The target is a tetratricopeptide repeat protein from Alphaproteobacteria, possibly a single domain of it.

Target sequence: MSKIAGCHKVILAIILATTLGWTAEARADQTDPRLDQLFFQLQDVDEPRQARAIEQLIWGVWLESKSPTLELLMGRVGNAMGQQKFGEALELLHSVVAIAPNYAEGWNKRATVYFLLGQYEDSVADVERTLDLEPRHFGALSGLGLIYMRLRKEAAALDAFERALIVNPHLGQAKAAVKRLRPAVKGKNI

Starting binder, an antibody Fv with heavy chain (H:) and light chain (L:), each numbered sequentially: VH: QVQLVQSGAEVKKPGASVKVSCKASGYTFTRYIMHWVRQAPGQGLEWMGNIGRNAGLKNYAEKFKNRVTMTRDTSISTAYMELSRLRSDDTAVYYCARLKRSKGENYWGQGTLVTVSS VL: DIVMTQSPLSLPVTPGEPASISCRSSQNLDNELLEPGLEWYLQKPGQSPQLLIYKVSKRASGVPDRFSGSGSGTDFTLKISRVEAEDVGVYYCFQSHLLPNTFGQGTKVEIK

Modelled complex:
Amino acid sequence: MSKIAGCHKVILAIILATTLGWTAEARADQTDPRLDQLFFQLQDVDEPRQARAIEQLIWGVWLESKSPTLELLMGRVGNAMGQQKFGEALELLHSVVAIAPNYAEGWNKRATVYFLLGQYEDSVADVERTLDLEPRHFGALSGLGLIYMRLRKEAAALDAFERALIVNPHLGQAKAAVKRLRPAVKGKNI
Amino acid sequence: QVQLVQSGAEVKKPGASVKVSCKASGYTFTRYIMHWVRQAPGQGLEWMGNIGRNAGLKNYAEKFKNRVTMTRDTSISTAYMELSRLRSDDTAVYYCARLKRSKGENYWGQGTLVTVSS
Amino acid sequence: DIVMTQSPLSLPVTPGEPASISCRSSQNLDNELLEPGLEWYLQKPGQSPQLLIYKVSKRASGVPDRFSGSGSGTDFTLKISRVEAEDVGVYYCFQSHLLPNTFGQGTKVEIK
Repeated sequence: MSKIAGCHKVILAIILATTLGWTAEARADQTDPRLDQLFFQLQDVDEPRQARAIEQLIWGVWLESKSPTLELLMGRVGNAMGQQKFGEALELLHSVVAIAPNYAEGWNKRATVYFLLGQYEDSVADVERTLDLEPRHFGALSGLGLIYMRLRKEAAALDAFERALIVNPHLGQAKAAVKRLRPAVKGKNI
Repeated sequence: QVQLVQSGAEVKKPGASVKVSCKASGYTFTRYIMHWVRQAPGQGLEWMGNIGRNAGLKNYAEKFKNRVTMTRDTSISTAYMELSRLRSDDTAVYYCARLKRSKGENYWGQGTLVTVSS
Repeated sequence: DIVMTQSPLSLPVTPGEPASISCRSSQNLDNELLEPGLEWYLQKPGQSPQLLIYKVSKRASGVPDRFSGSGSGTDFTLKISRVEAEDVGVYYCFQSHLLPNTFGQGTKVEIK
């Protein structure tokens, strides 16, 4: 019985996998099971070069999409941001998040553009959506820390940078920020 | 220099929980991950899971995922593994281990025998 | 899960002779960007396990050079060039390539 069901399950699994594969294009990004091991390898290493290599792999997985439409749009976002055409990048990113609301890196890129434009409230909202989809997104957590520093909210900034360091202990900027912020915040609580 | 000292042997009834401690010394506790491995009598080693440099990242083998909790207390340099709803086949020696694959370093606790008797 | 299969499971040896233990993984462990996560442990009678080999072929500190590891892909080998009485115990391969990390079943090495 289980052997016959196993063969039938293989056929159904192939069909379900291709169907779920299309809906799992949001999974091919922050939902990719490779990320679990990569984040743990990030915890294991000490060498900055090794840590940077693992970070690059994580960023690569986050950027992946099995959608040609998303890949085209994200390529154009990259070009617009590289030319500092942040208004154009923002319009493209409105389309990205509308088409793929479960694609965490789309929200993170839009948060980045909002931050560069000084639209901090909109940036925070998009960081929150990024973190709903990928709680381990150390880019978004670091960005949140920077936003709160711009808003002069030191306790919130410290929290964001400390959360980033939980998932990625190799973030030099976050380490420096925590070192500077912790005495000011913790000293006020004494 | 590096030492991992585990709590003493325990005898438990089926359905109970056990919490094994692993006190670390001789190194900066918060710079290393901790692994938990068990070995039933006469059987091989079985990886149970690991916990990151702080309590923020944890990975459990599927077999234990719903029954195991790994924690650490950085103020006393101690890692913990708690296994709930114990069964007789949970009788084993439980090890904590500081495994550093990037450098080929390893340190193991002495093991904690947990006996689950029906 | 990656299943690690060791062969043989029992290996009686004569001191002074070579010994060889095979470990096969259910998935390819090669990684172009990261070093391979394949290790060998020895558990001597009554002791905690100890690392012998990491990254397929690198000896851990203090491990005699009679121990060597090799392999790639799905097939890995531990060799002892000249077995000594102190080498008795159970040898385990271990993969740290993917989560969950997994051990092989163990190979008991004992003197004939």

Every structure and every outcome described here is a structure prediction model's reading of the interface, not a laboratory measurement.

## Variant 1: arginine at H:99 and H:100

The first variant carried arginine in place of H:Leu99 and arginine in place of H:Lys100, both in the third heavy-chain loop. Think of the pair as a neutral edit for predicted binding; the starting design remained the incumbent, the best design so far.

H:Leu99 had only brushed the target's Asp44, and arginine did no more. H:Lys100 had formed a salt bridge with the target's Asp46 and a side-chain hydrogen bond to the backbone of Asp44. H:Arg100 kept the salt bridge and lay against both aspartates, but lost that hydrogen bond. Nearby, H:Arg101 gained a salt bridge with Asp44, while H:Ser102 lost its hydrogen bonds there. The even result probably reflects the positive charge that lysine and arginine share, which suits an acidic patch.

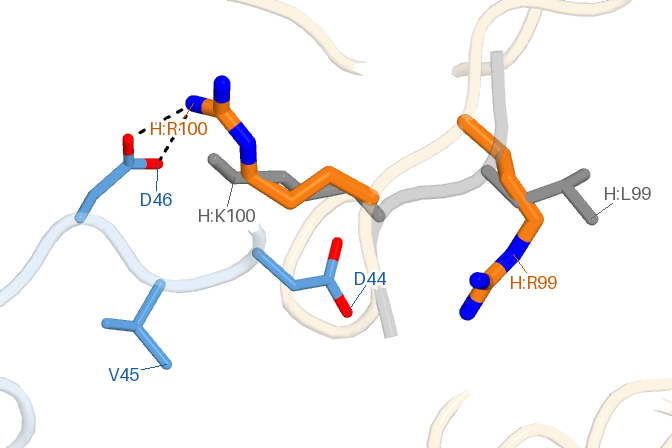
Arginine in place of H:Leu99 and of H:Lys100, with the old side chains in gray, the new ones in orange and the target's Asp44, Val45 and Asp46 in blue. Dashes in these pictures mark polar contacts in a single prediction; some don't hold up in repeat predictions, and the text doesn't count them.

## Variant 2: histidine at H:101

The next variant placed histidine in place of H:Arg101, one position further along the same loop. The predicted affinity conferred by this edit equaled that of the incumbent, which stayed as it was.

H:Arg101 had met the target through its backbone, hydrogen-bonded to Asp44. H:His101 preserved that bond and also laid its ring against Asp44, and H:Ile33 in the first heavy-chain loop came into contact with the same aspartate. The likely reason for so little change is that the main bond at this position came from the backbone, which both residues have.

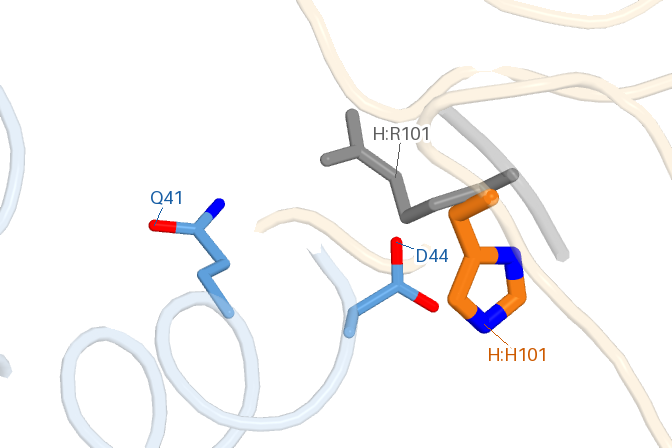
Histidine in place of H:Arg101, shown with the target's Gln41 and Asp44.

## Variant 3: arginine at L:97

This variant had arginine in place of L:His97, in the third light-chain loop. The edit seemed to diminish predicted affinity, plainly though not drastically, and it was not carried forward.

At the edited position little changed: histidine had touched the target's Gln37 and Gln41 only lightly, and so did arginine. The differences lay elsewhere. L:Glu35 settled against Gln50, but H:Arg101 and H:Ser102 lost their hydrogen bonds to Asp44. One inference is that the longer, charged side chain disturbed the neighboring loops while earning no firm contact of its own.

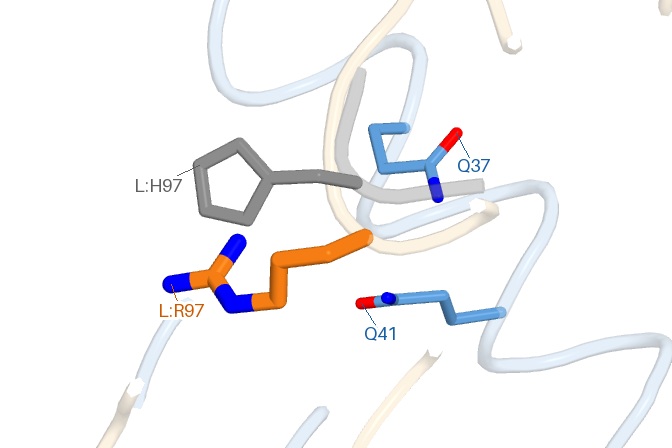
Arginine in place of L:His97, shown with the target's Gln37 and Gln41.

## Variant 4: alanine at L:99

Here alanine stood in place of L:Leu99, also in the third light-chain loop. For the binder carrying this edit, association with the target was predicted to be favored over the incumbent, by a clear margin. The variant became the new incumbent, so later trials started with L:Ala99.

L:Leu99 had packed against the target's Asp36 and Gln37; the much smaller alanine only grazed them. Contacts alone therefore do not explain the gain, since the edit removed some. A cautious inference is that a large greasy side chain was poorly matched to an acidic and a polar neighbor, and that trimming it cost little.

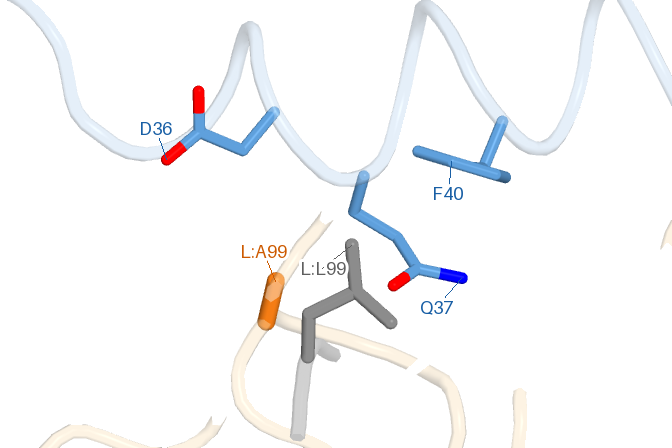
Alanine in place of L:Leu99, shown with the target's Asp36, Gln37 and Phe40.

## Variant 5: histidine at H:57 and glutamine at H:59

Two edits arrived together in the second heavy-chain loop: histidine in place of H:Leu57 and glutamine in place of H:Asn59. Predicted binding deteriorated sharply versus the incumbent, and neither edit was kept.

H:Leu57 had been packed among the target's Phe40, Gln43, Arg136 and Val167, while H:Asn59 rested on Phe40. With both replaced, the model found no arrangement it could trust, so the new side chains have no contacts worth interpreting. Exchanging a greasy leucine for a more polar histidine beside Phe40 and Val167 plausibly hurt, but the trial cannot divide the blame between the two positions.

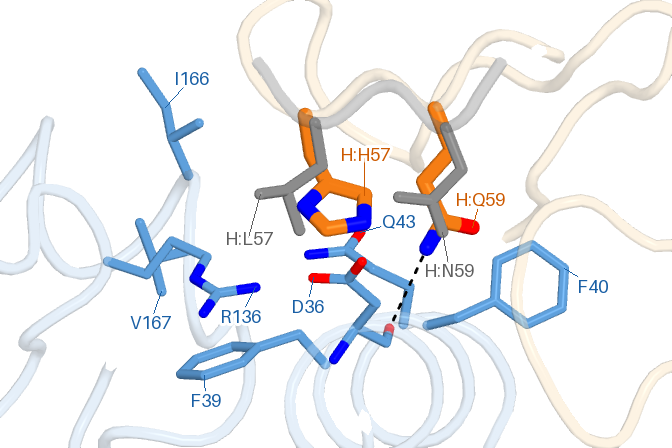
Histidine in place of H:Leu57 and glutamine in place of H:Asn59, shown with the target's Asp36, Phe39, Phe40, Gln43, Arg136, Ile166 and Val167.

## Variant 6: arginine at H:51 and lysine at L:99

This variant combined arginine in place of H:Ile51, in the second heavy-chain loop, with lysine in place of L:Ala99. Compared with the incumbent, the pair was predicted to reduce affinity for the target greatly. The incumbent kept both of its residues.

H:Ile51 had made slight contact with the target's Phe40; arginine made none that lasted. L:Lys99 gained a backbone hydrogen bond to Gln37 and lay against Phe40. Yet the whole binder shifted, and H:Ile33 and H:Asn50 came away from Phe40. H:Arg53 also lost its backbone hydrogen bond to Gln43. Two long, charged side chains near an aromatic residue may have forced the shift, though which of them mattered more is unknown.

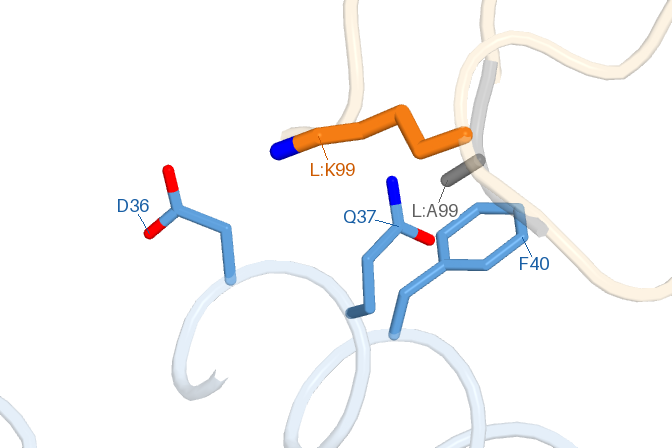
Lysine in place of L:Ala99, with the old binder laid onto the new pose, shown with the target's Asp36, Gln37 and Phe40.

## Variant 7: isoleucine at H:54

A single edit put isoleucine in place of H:Asn54, in the second heavy-chain loop. Think of it as a severe downgrade to predicted binding; the incumbent retained its asparagine.

H:Asn54 had packed against the target's Ile166. A greasy replacement might look natural beside another isoleucine, but the model could not place the variant with confidence. The known contacts do not explain so large a loss. At most, one may infer that this position called for a polar side chain for reasons beyond its touch on Ile166.

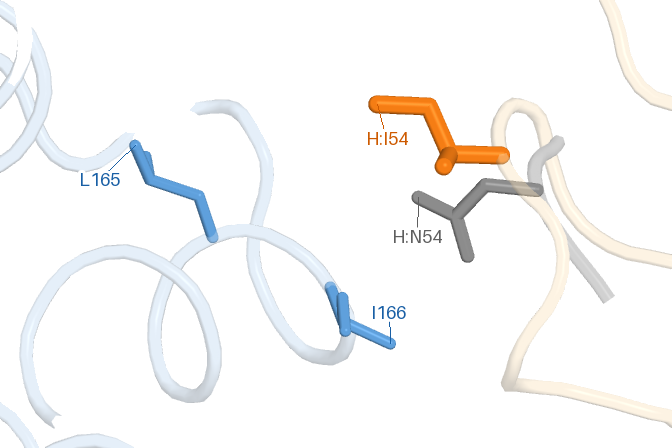
Isoleucine in place of H:Asn54, shown with the target's Leu165 and Ile166.

## Variant 8: histidine at H:101, with L:Ala99 present

Histidine in place of H:Arg101 was tried again, now on the incumbent that carried L:Ala99. Its predicted affinity once more equaled the incumbent's, and arginine stayed.

As before, the backbone hydrogen bond to the target's Asp44 survived the exchange, and the histidine ring lay against that residue. H:Lys100 also packed on Asp44, H:Ser102 gained a side-chain hydrogen bond to its backbone, and L:Leu34 reached Ile54. These additions did not lift the overall prediction, perhaps because Asp44 was already well held.

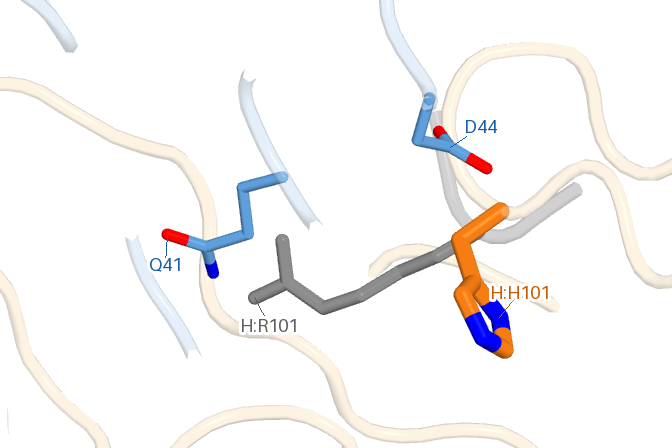
Histidine in place of H:Arg101 on the binder with L:Ala99, shown with the target's Gln41 and Asp44.

## Variant 9: glycine at H:55 and histidine at H:101

This variant joined glycine in place of H:Ala55, in the second heavy-chain loop, to histidine in place of H:Arg101. Together the edits seemed to enhance predicted affinity, and the pair was carried forward as the new incumbent.

Neither H:Ala55 nor H:Gly55 held a steady contact with the target. H:His101 again kept its backbone bond to Asp44 and packed on it. L:Leu34 reached Ile54, while H:Asn54 let go of Ile166. Histidine alone had just left the prediction level on the same background, so the gain seems to have needed glycine, perhaps through the smaller residue's effect on the loop. Glycine was never tested alone, and the contacts do not settle the matter.

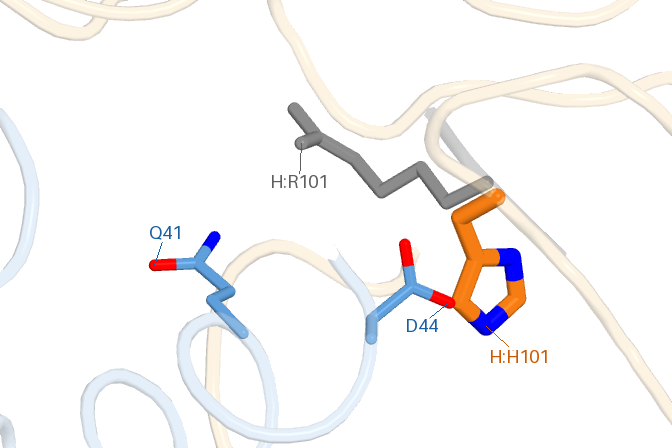
Histidine in place of H:Arg101, from the variant that also carried glycine in place of H:Ala55, shown with the target's Gln41 and Asp44.

## Variant 10: arginine at L:96

Arginine was placed in place of L:Ser96, in the third light-chain loop. For the binder carrying this edit, association with the target was predicted to be disfavored relative to the incumbent, by a plain margin, and serine was retained.

L:Ser96 had held the target's Gln37 through a backbone hydrogen bond, and L:Arg96 still did. The new side chain even formed a salt bridge with Asp44. In the same model, however, H:His101 no longer packed on Asp44. A reasonable inference is that the bulky arginine competed for a residue the heavy chain already occupied, so the added charge pairing did not pay.

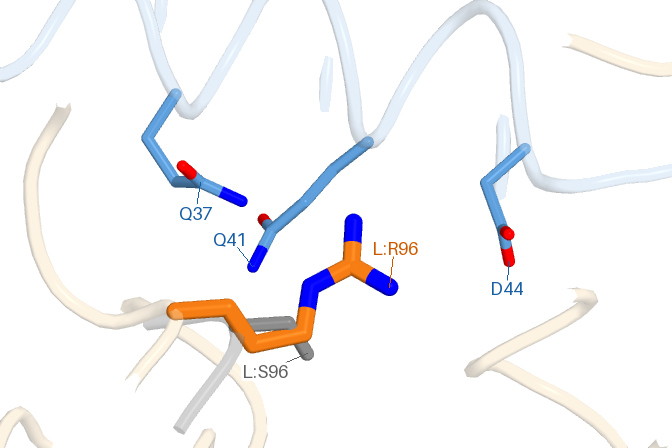
Arginine in place of L:Ser96, shown with the target's Gln37, Gln41 and Asp44.

## Variant 11: methionine at H:99

Methionine took the place of H:Leu99, at the start of the third heavy-chain loop's contact region. Predicted binding held steady versus the incumbent, which kept its leucine.

Leucine had only skimmed the target's Asp44, and methionine did likewise, with no other contact reported as changed. Both are greasy side chains of similar size, and neither had much to do with the target, which probably accounts for the level result.

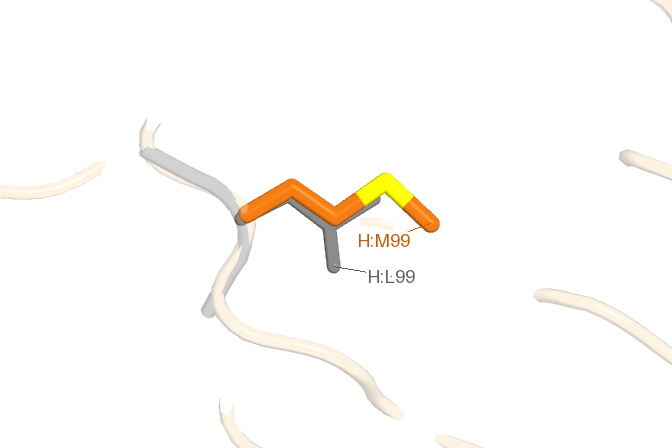
Methionine in place of H:Leu99, with no target residue close enough to be drawn.

## Variant 12: tyrosine at H:56

Tyrosine was introduced in place of H:Gly56, in the second heavy-chain loop. Compared with the incumbent, this edit was predicted to enhance affinity for the target, clearly enough to become the new incumbent.

H:Gly56, with no side chain to offer, had barely met the target's Ile166. H:Tyr56 packed against both Ile166 and Val167, and H:Asn54 regained its own contact with Ile166. The likely reason is simple: a large aromatic side chain covered greasy surface that glycine had left exposed.

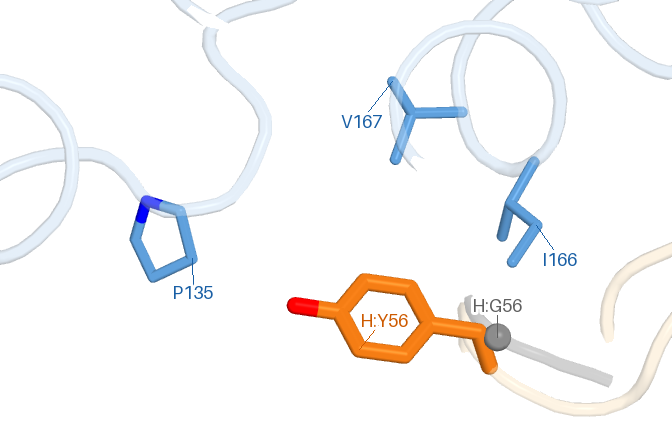
Tyrosine in place of H:Gly56, shown with the target's Pro135, Ile166 and Val167.

## Variant 13: glycine at H:102 and isoleucine at L:98

Two edits in different chains were combined: glycine in place of H:Ser102 and isoleucine in place of L:Leu98, both in third loops. Think of the pair as a steep downgrade to predicted binding; the incumbent stood unchanged.

H:Ser102 had bonded to the target's Asp44 through both its backbone and its side chain, and had packed on Val45. H:Gly102 retained only a faint touch on Asp44. L:Leu98 had packed on Arg34, whereas isoleucine merely neared Gln37. H:Asn54 also left Ile166. Losing the serine hydroxyl, which glycine cannot replace, probably contributed, but the separate costs remain unknown.

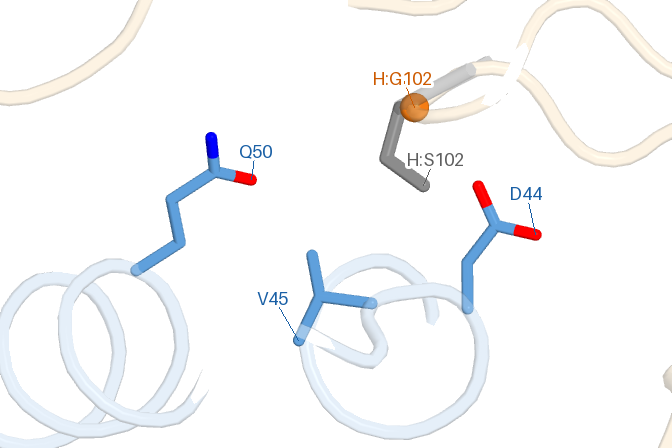
Glycine in place of H:Ser102, shown with the target's Asp44, Val45 and Gln50.

## Variant 14: isoleucine at L:34

Isoleucine was placed in place of L:Leu34, in the first light-chain loop. The predicted affinity conferred by this edit equaled that of the incumbent, so leucine remained.

L:Leu34 had packed on the target's Ile54 and Leu57; L:Ile34 kept Leu57 but lost Ile54. The two side chains are equally greasy and close in size, which may be why the smaller contact made no visible difference.

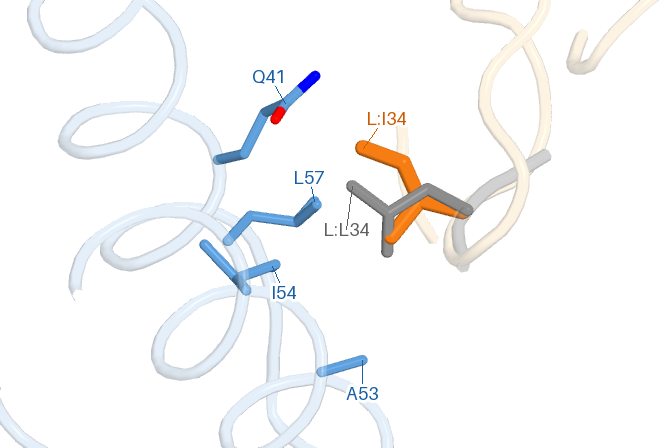
Isoleucine in place of L:Leu34, shown with the target's Gln41, Ala53, Ile54 and Leu57.

## The best design

The overall best was the binder carrying L:Ala99, H:Gly55, H:His101 and H:Tyr56: VH: QVQLVQSGAEVKKPGASVKVSCKASGYTFTRYIMHWVRQAPGQGLEWMGNIGRNGYLKNYAEKFKNRVTMTRDTSISTAYMELSRLRSDDTAVYYCARLKHSKGENYWGQGTLVTVSS VL: DIVMTQSPLSLPVTPGEPASISCRSSQNLDNELLEPGLEWYLQKPGQSPQLLIYKVSKRASGVPDRFSGSGSGTDFTLKISRVEAEDVGVYYCFQSHLAPNTFGQGTKVEIK

It was predicted to bind far better than the starting design, and its modelled interface was a confident one.

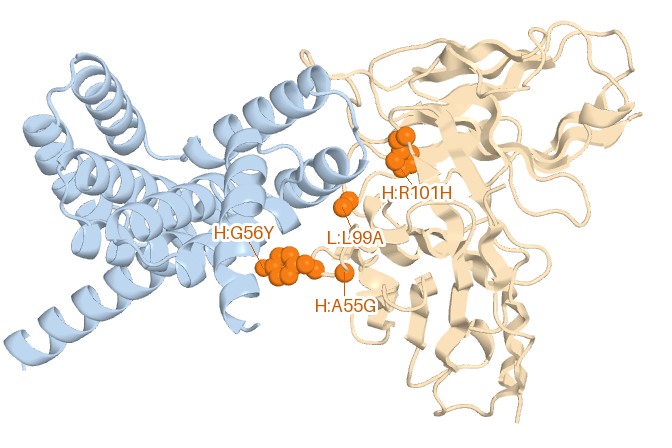
The whole final complex, with the target in pale blue, the binder in pale orange and the side chains that differ from the start as orange spheres.

## What this target wants from a binder

The predictions favored a heavy chain that did two jobs. Its third loop held the acidic stretch around the target's Asp44 and Asp46. There, a positive charge at H:100 suited Asp46, with lysine and arginine level in a paired trial. H:101 worked mainly through its backbone and accepted arginine or histidine. Serine at H:102 was worth keeping for its hydrogen bonds, although its loss was tested only alongside another edit.

The second heavy-chain loop covered a greasier surface. Tyrosine at H:56 was favored against Ile166 and Val167, and asparagine at H:54 over isoleucine. Leucine at H:57 and asparagine at H:59 were best left together, since their separate roles were not resolved. Glycine at H:55 helped only in company with histidine at H:101.

The light chain called for restraint. Small alanine was favored over leucine at L:99, and a greasy leucine or isoleucine served at L:34. Arginine was best avoided at L:96 and L:97, even where it found an acidic partner. Lysine at L:99 and arginine at H:51 were disfavored as a pair, so each remains suspect rather than condemned. Across the interface, the predictions rewarded a side chain that fitted its neighbors over one that simply added a contact.